The target is a two-component system response regulator from Pleurocapsales, possibly just one domain of that protein.

Target sequence: MSDKNILVIEDDEGIQAVTKFSLEMEDDWKVTSALCGKEGLIKAKSLHPDVILLDLVMPDINGIDILKELQSNQPTKKIPIILFTAKAVTINIPELQDNNVIGIITKPFDCLTLSAKIVNILKNS

Starting binder sequence: QEEDYEAYKELAERIADIVREEGDPRLVEFLFRALEKYRKRGLSPEEIAEKFDIVIKYYRRARQ

The predicted pose of the binder on its target:
């Protein structure tokens, strides 16, 4: 059985719920939630997800620091990252130019097409 | 059981009402697919309704 695991690092429980609802409509997809950066880093290492959706704007931890940690760690540095964040924050940050950042999904997002957007990003990376 | 059948039917009717309000045919297909999927996974009508409430609230907000 093919497992596709998506790790969503996002502190908003409502957005986590909507994201999980959207993505699990794909039969082969499993969504794992992390409500903070520390939890996200632990889960990225232990679950070896196929892709990470990472919110850069979180109240308790700097999402750029999470991104740097993922990119500098051998177990996680090759995991594709899709930024899952407000548009204005993501445009001017040099760390976002690394090749494992494969796309951006801005919030608010269309929950009806979220999985299709992720498929398209993965296909074009 | 038969009581669950009526609750699922009521959920389907609520989906139809929402679709009429929103006018988005993609929402029809999405919510009915979700209803069938969650029912087959054993979620109660109440659990499914909670998930739908969250998703529809976000859907409406995202389209403003």
């Amino acid at each position: 059985m093919s497992d596709k695991n998506i790790l969503v690092i996002e502190d908003d429980e409502g957005i986590q719920a909507v994201t999980k609802f959207s993505l699990e409509m794909e039969d082969d997809w499993k969504v794992t939630s992390a409500l903070c950066g520390k939890e996200g880093l632990i889960k990225a290492k232990s679950l070896h997800p196929d892709v990470i959706l990472l919110d850069l704007v979180m109240p308790d931890i700097n999402g750029i620091d999470i991104l740097k940690e993922l990119q500098s760690n051998q177990p996680t540095k090759k995991i594709p990252i899709i930024l899952f964040t407000a548009k204005a924050v993501t445009i001017n940050i040099p760390e976002l130019q690394d090749n494992n950042v494969i796309g951006i999904i801005t919030k608010p997002f269309d929950c009806l097409t979220l999985s299709a957007k992720i498929v398209n990003i993965l296909k074009n990376s | 059981q038969e009581e669950d059948y009526e609750a699922y039917k009521e959920l389907a009717e609520r989906i139809a009402d929402i679709v009429r309000e929103e006018g988005d045919p993609r929402l029809v297909e999405f919510l009915f697919r979700a209803l069938e999927k969650y029912r087959k996974r054993g979620l109660s009508p109440e659990e499914i309704a909670e998930k739908f409430d969250i998703v529809i609230k976000y859907y409406r907000r995202a389209r403003q």

All structures here are models, so every effect on binding is predicted rather than measured.

## Step 1: L27W/R41Y/V55Y

In the starting binder, Leu27 rests against the target's Leu112, Arg41 grazes its Glu24, and Val55 lies against its Phe21. Replacing all three with aromatic residues is predicted to weaken binding greatly. The variant has no reliable docked position, and the starting design is retained. Large rings may not fit where leucine and valine already meet the target, although no single change can be blamed.

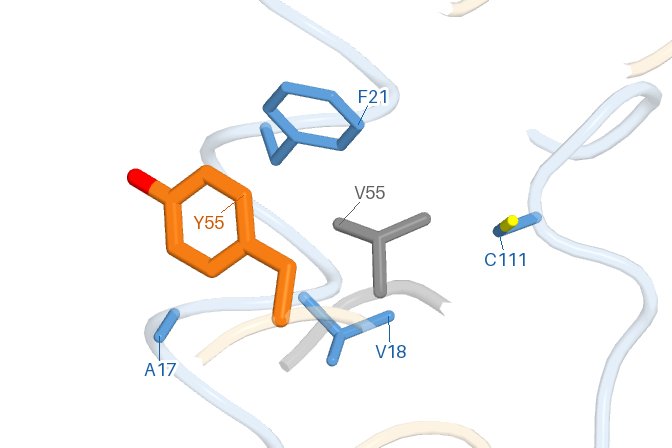
The V55Y change near target Ala17, Val18, Phe21 and Cys111, with the old side chain in gray, the new one in orange and target residues in blue. These views use one predicted model apiece and draw its polar contacts as dashes; the text follows the consensus of the predictions, so the two can differ.

## Step 2: A34G/R61L

Binder Ala34, in helix 2, sits against target Phe21 and Met25, while Arg61, in helix 3, has no lasting contact with the target. The pair of changes is predicted to strengthen binding, and both are carried forward.

Gly34 only brushes those two residues, and Leu61 makes no regular contact. The gains appear nearby: binder Phe30 now reaches target Ser22 and Cys111, and binder Lys37 meets target Glu24. Removing a methyl group may let helix 2 settle closer, though a contribution from R61L cannot be excluded.

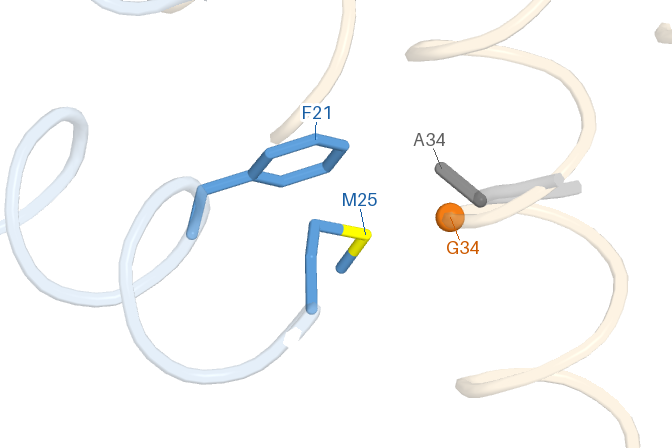
The A34G change beside target Phe21 and Met25.

## Step 3: G34V

The binder's new Gly34 lies in light contact with target Phe21 and Met25. Valine here is predicted to weaken binding sharply, so glycine stays. The model no longer places the binder with any certainty. Although valine suits these neighbors chemically, its branched side chain probably holds the two surfaces apart at a spot with room for only glycine or alanine.

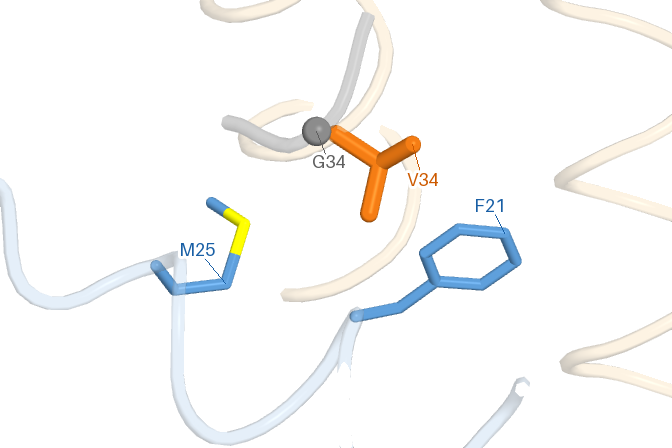
The G34V change with target Phe21 and Met25.

## Step 4: D24H/R41L/Y58L

Binder Asp24, in a loop, skims target Leu112, and Arg41 by now forms a salt bridge with target Glu24. Binder Tyr58 lies against target Val18, Pro108 and Phe109 and hydrogen bonds to the Phe109 backbone.

Together, the changes are predicted to weaken binding severely and are discarded. No dependable complex emerges. Leucine can supply neither arginine's charge nor tyrosine's hydroxyl, so two polar links are probably lost at once, but their separate costs are unknown.

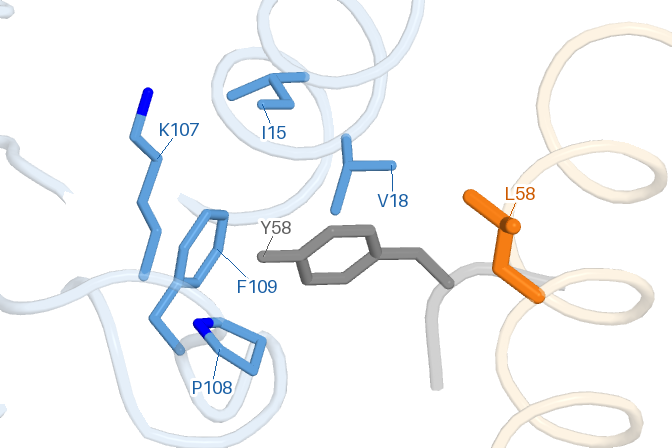
The Y58L change, with the variant overlaid on the earlier design's pose, near target Val18, Pro108 and Phe109.

## Step 5: E29R

Glu29 sits in the binder's helix 2 without consistently touching the target. Reversing its charge is predicted to strengthen binding, and E29R joins the best design so far.

Arg29 also stays clear of the target, but binder Arg33, one helical turn away, gains a salt bridge with target Asp27. Glu29 may have been competing for Arg33, or a more positive helix may simply suit this acidic part of the target.

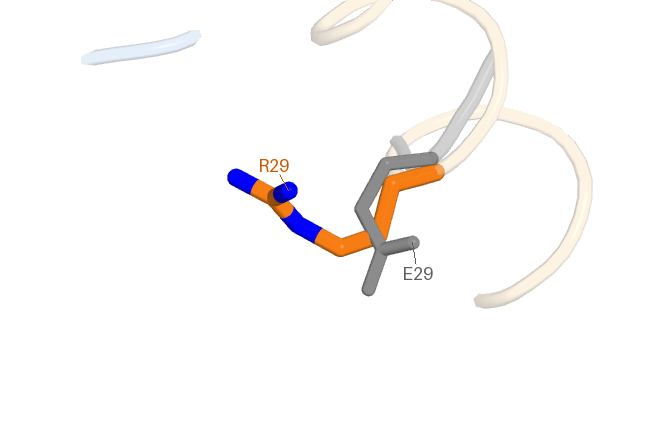
The E29R change, with no target residue close enough to be drawn.

## Step 6: R26E

Binder Arg26 pairs with target Asp110 and leans against Leu112. Glutamate in its place is predicted to leave binding about the same, and the change is not adopted.

The salt bridge disappears and Glu26 only grazes Leu112, while binder Ile54 picks up a contact with target Gly14. That even a charge reversal is tolerated suggests the bridge contributes little, as is common for ion pairs exposed to water.

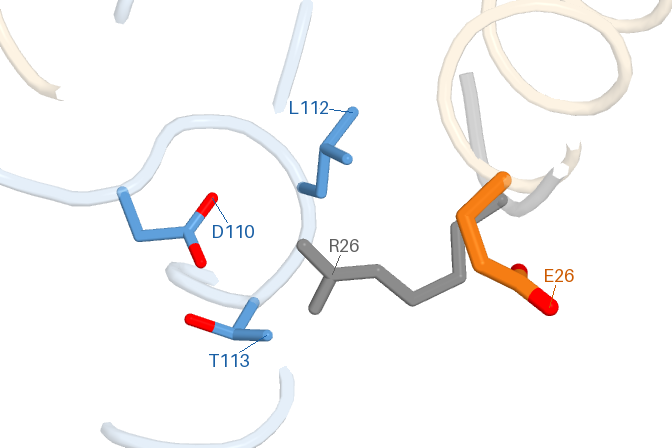
The R26E change near target Asp110, Leu112 and Thr113.

## Step 7: P25A

Binder Pro25, at the start of helix 2, has no regular partner on the target. With alanine, predicted binding is essentially unchanged, and proline is retained. Ala25 makes no lasting contact either. Both residues can sit comfortably in the first turn of a helix, which may explain the indifference.

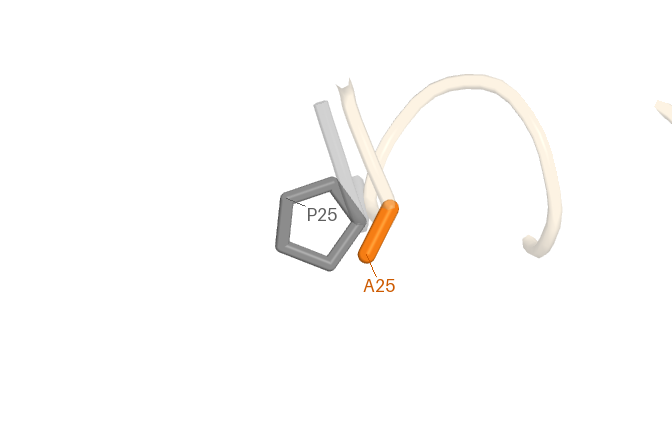
The P25A change, with no target residue near enough to show.

## Step 8: F30V/G34S/Y58L

Binder Phe30 nestles among target Phe21, Ser22, Met25, Cys111 and Leu112. Gly34 brushes target Phe21 and Met25, and Tyr58 lies against Val18, Pro108 and Phe109, with its hydrogen bond to the Phe109 backbone.

This combination is predicted to weaken binding greatly and is set aside. Its docking is too uncertain to read contacts from. Two aromatic rings are removed while a side chain returns to a cramped position, and any of these could be responsible.

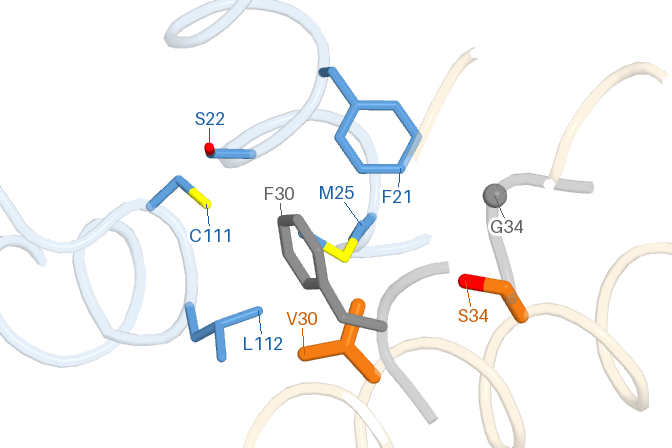
The F30V/G34S changes among target Phe21, Ser22, Met25, Cys111 and Leu112.

## Step 9: Y38Q

Binder Tyr38 covers target Phe21 and Met25 and hydrogen bonds to Glu24. Glutamine is predicted to make little difference to binding, so tyrosine remains.

Gln38 keeps only the Phe21 contact. Elsewhere, binder Lys51 loses touch with Phe21, and Ile54 reaches target Gly14. The aromatic ring and its hydrogen bond therefore seem dispensable, perhaps because several other binder residues still surround Phe21 and Met25.

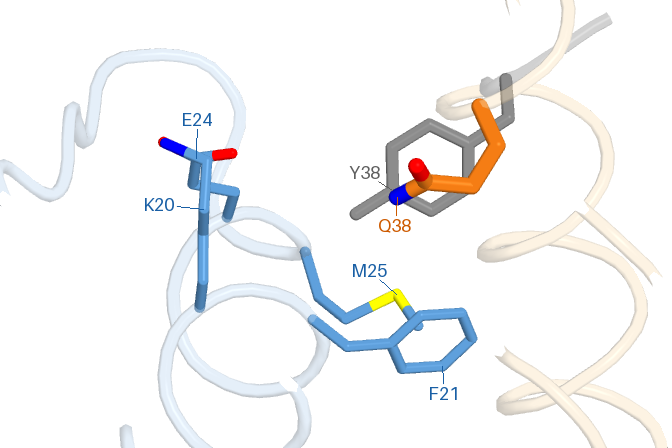
The Y38Q change near target Lys20, Phe21, Glu24 and Met25.

## Step 10: R41K/V55A

Binder Arg41 forms the salt bridge to target Glu24, and Val55 presses against target Phe21. The two changes are predicted to weaken binding substantially, and neither is kept.

Lys41 preserves the charge but no longer holds a contact with the target. Ala55 still touches Phe21, and binder Ile54 adds target Val18. Lysine may lack the reach and forked hydrogen bonding of arginine, while alanine probably fills the space beside Phe21 less well. Either could account for the loss.

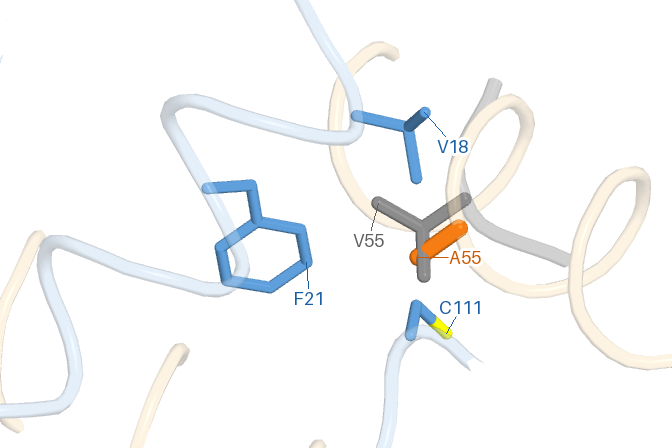
The V55A change near target Val18, Phe21 and Cys111.

## Step 11: Y38W/R41N/I54E

Binder Tyr38 contacts target Phe21, Met25 and Glu24, Arg41 pairs with Glu24, and Ile54 rests on target Ala17. Changing all three is predicted to weaken binding by a wide margin, leaving the best design so far in place.

Trp38 retains only Phe21, Asn41 does not engage the target, and Glu54 merely skims Ala17 and Val18. Binder Lys51 also leaves Phe21. Since Y38Q gave up the same Tyr38 and Lys51 contacts at little cost, likelier causes are the missing salt bridge, the new charge beside a nonpolar patch, or tryptophan's bulk.

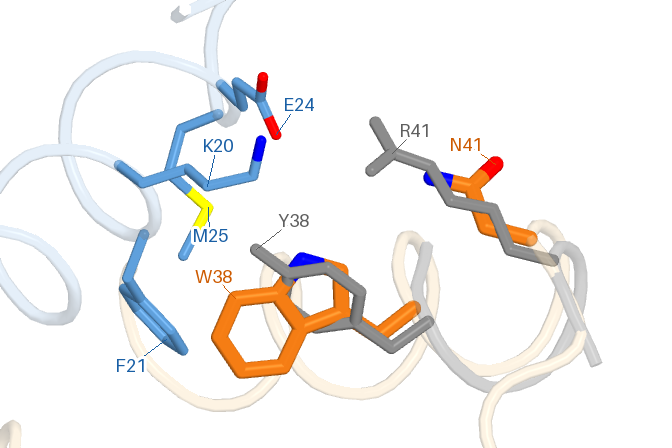
The Y38W/R41N changes near target Lys20, Phe21, Glu24 and Met25.

## Step 12: F30Y

Binder Phe30 occupies the site lined by target Phe21, Ser22, Met25, Cys111 and Leu112. Adding a hydroxyl to its ring is predicted to weaken binding greatly, and phenylalanine stays.

Tyr30 keeps the nonpolar contacts and even hydrogen bonds to Ser22 and the Cys111 backbone. Meanwhile, binder Tyr38 loses target Glu24 and Met25, and Lys51 loses Phe21. Similar losses were tolerated in step 9, so the contacts alone do not explain the result. Burying the hydroxyl may cost more, in shed water and crowding, than its hydrogen bonds repay.

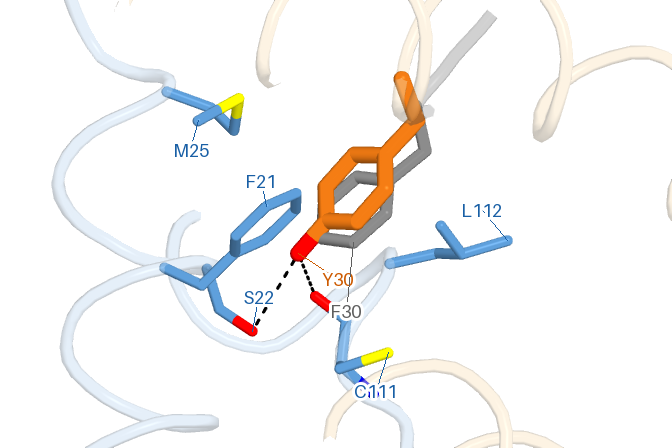
The F30Y change among target Phe21, Ser22, Met25, Cys111 and Leu112.

## Step 13: R26Y

Binder Arg26 still bridges to target Asp110 and lies against Leu112. Predicted binding holds roughly steady with tyrosine, and the change is not taken up. Tyr26 forms no salt bridge and touches Leu112 only lightly. With positive, negative and aromatic side chains all faring alike, this position appears to matter little for recognition.

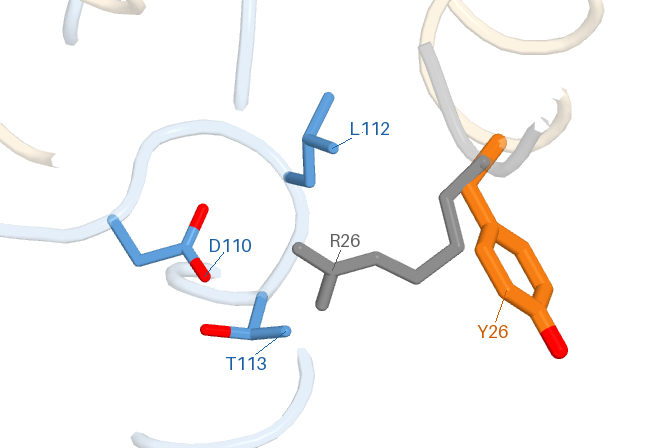
The R26Y change beside target Asp110, Leu112 and Thr113.

## Step 14: A7G/D53N/K57A

Binder Ala7 lies in helix 1, and Asp53 and Lys57 in helix 3. None has a persistent contact with the target. The three changes are predicted to strengthen binding and are carried forward together.

The new residues also stay off the target, and the contacts offer no explanation. A subtle adjustment of the binder's own fold is possible, but the gain cannot be assigned to one change.

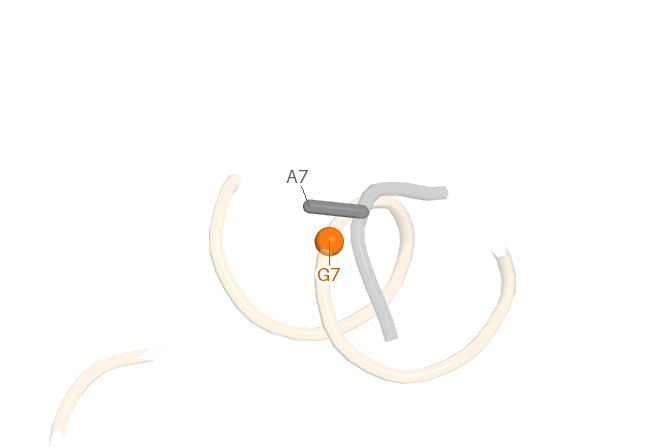
The A7G change, with no target residue within drawing range.

## Step 15: R26E/L27F/I54T

Binder Arg26 pairs with target Asp110, both Arg26 and Leu27 touch target Leu112, and Ile54 rests on target Ala17. This set is predicted to weaken binding and is dropped.

Glu26 and Phe27 both contact Leu112, while Thr54 meets target Gly14 instead of Ala17. Binder Tyr59 loses Leu112, and Arg33 loses its salt bridge to target Asp27. R26E alone was neutral in an earlier design, so suspicion falls on the larger Phe27, which may displace Tyr59, or on the smaller, more polar Thr54.

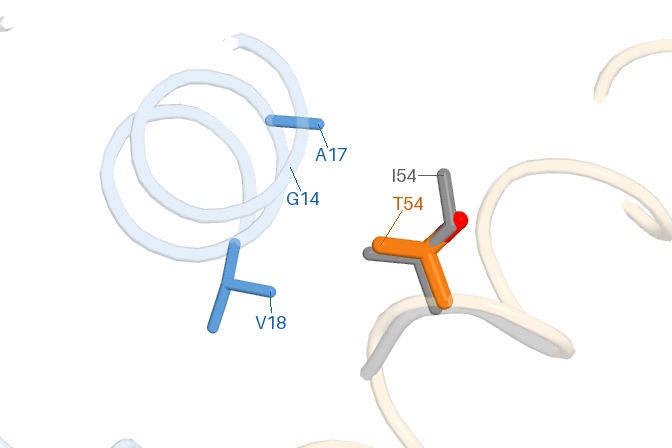
The I54T change near target Gly14, Ala17 and Val18.

## Step 16: D24I/F30S/Y38L

Binder Asp24 grazes target Leu112, Phe30 fills the site between target Phe21 and Leu112, and Tyr38 contacts target Phe21, Met25 and Glu24. The changes are predicted to weaken binding severely and are not kept.

The model finds no convincing arrangement for the complex. F30S is the leading suspect, since serine would leave a largely nonpolar site unfilled, but the other two changes may contribute.

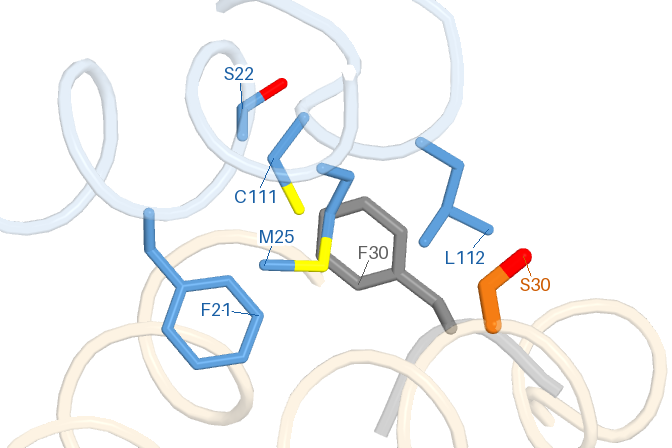
The F30S change, with the variant superimposed on the earlier design's pose, near target Phe21, Met25, Cys111 and Leu112.

## The final design and its target

The best design overall comes from step 14 and carries A7G/E29R/A34G/D53N/K57A/R61L. It is predicted to bind far more strongly than the starting design, with a confidently modeled interface.

Final binder sequence: QEEDYEGYKELAERIADIVREEGDPRLVRFLFRGLEKYRKRGLSPEEIAEKFNIVIAYYRLARQ

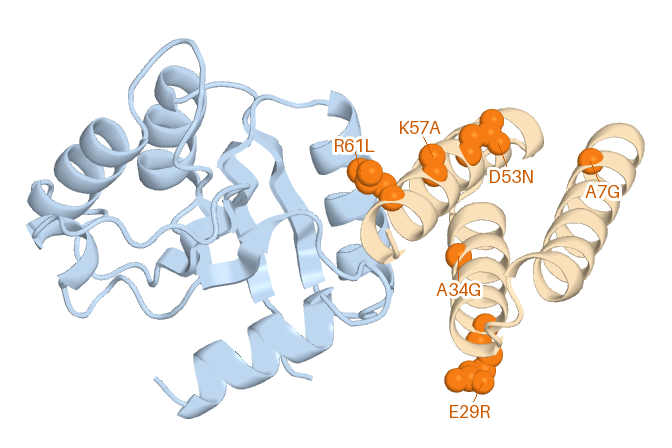
The whole final complex, with the target in pale blue, the binder in pale orange and side chains that differ from the start as orange spheres.

The predictions favor a close, nonpolar fit of binder helices 2 and 3 around target Phe21, Met25 and Leu112. The clearest preferences are phenylalanine at binder position 30, where even an added hydroxyl is costly, and a minimal residue at 34, where glycine serves and valine should be avoided.

They also favor keeping the binder's Leu27 and Tyr59 against Leu112, Phe52 and Val55 against Phe21, Ile54 against Ala17, and Tyr58 against Val18, Pro108 and Phe109. The evidence here is weaker, because these residues were changed only in groups or not at all.

Around that core, the models favor positive charge facing the target's acidic residues: binder Arg41 at Glu24, and Arg33 and Lys37 at Asp27, with arginine rather than glutamate nearby at 29. Binder positions 25, 26 and 38 tolerate the single changes tried. The main things to avoid are extra bulk where the helices meet closely, polar groups in the nonpolar core, and the loss of the rings that fill it.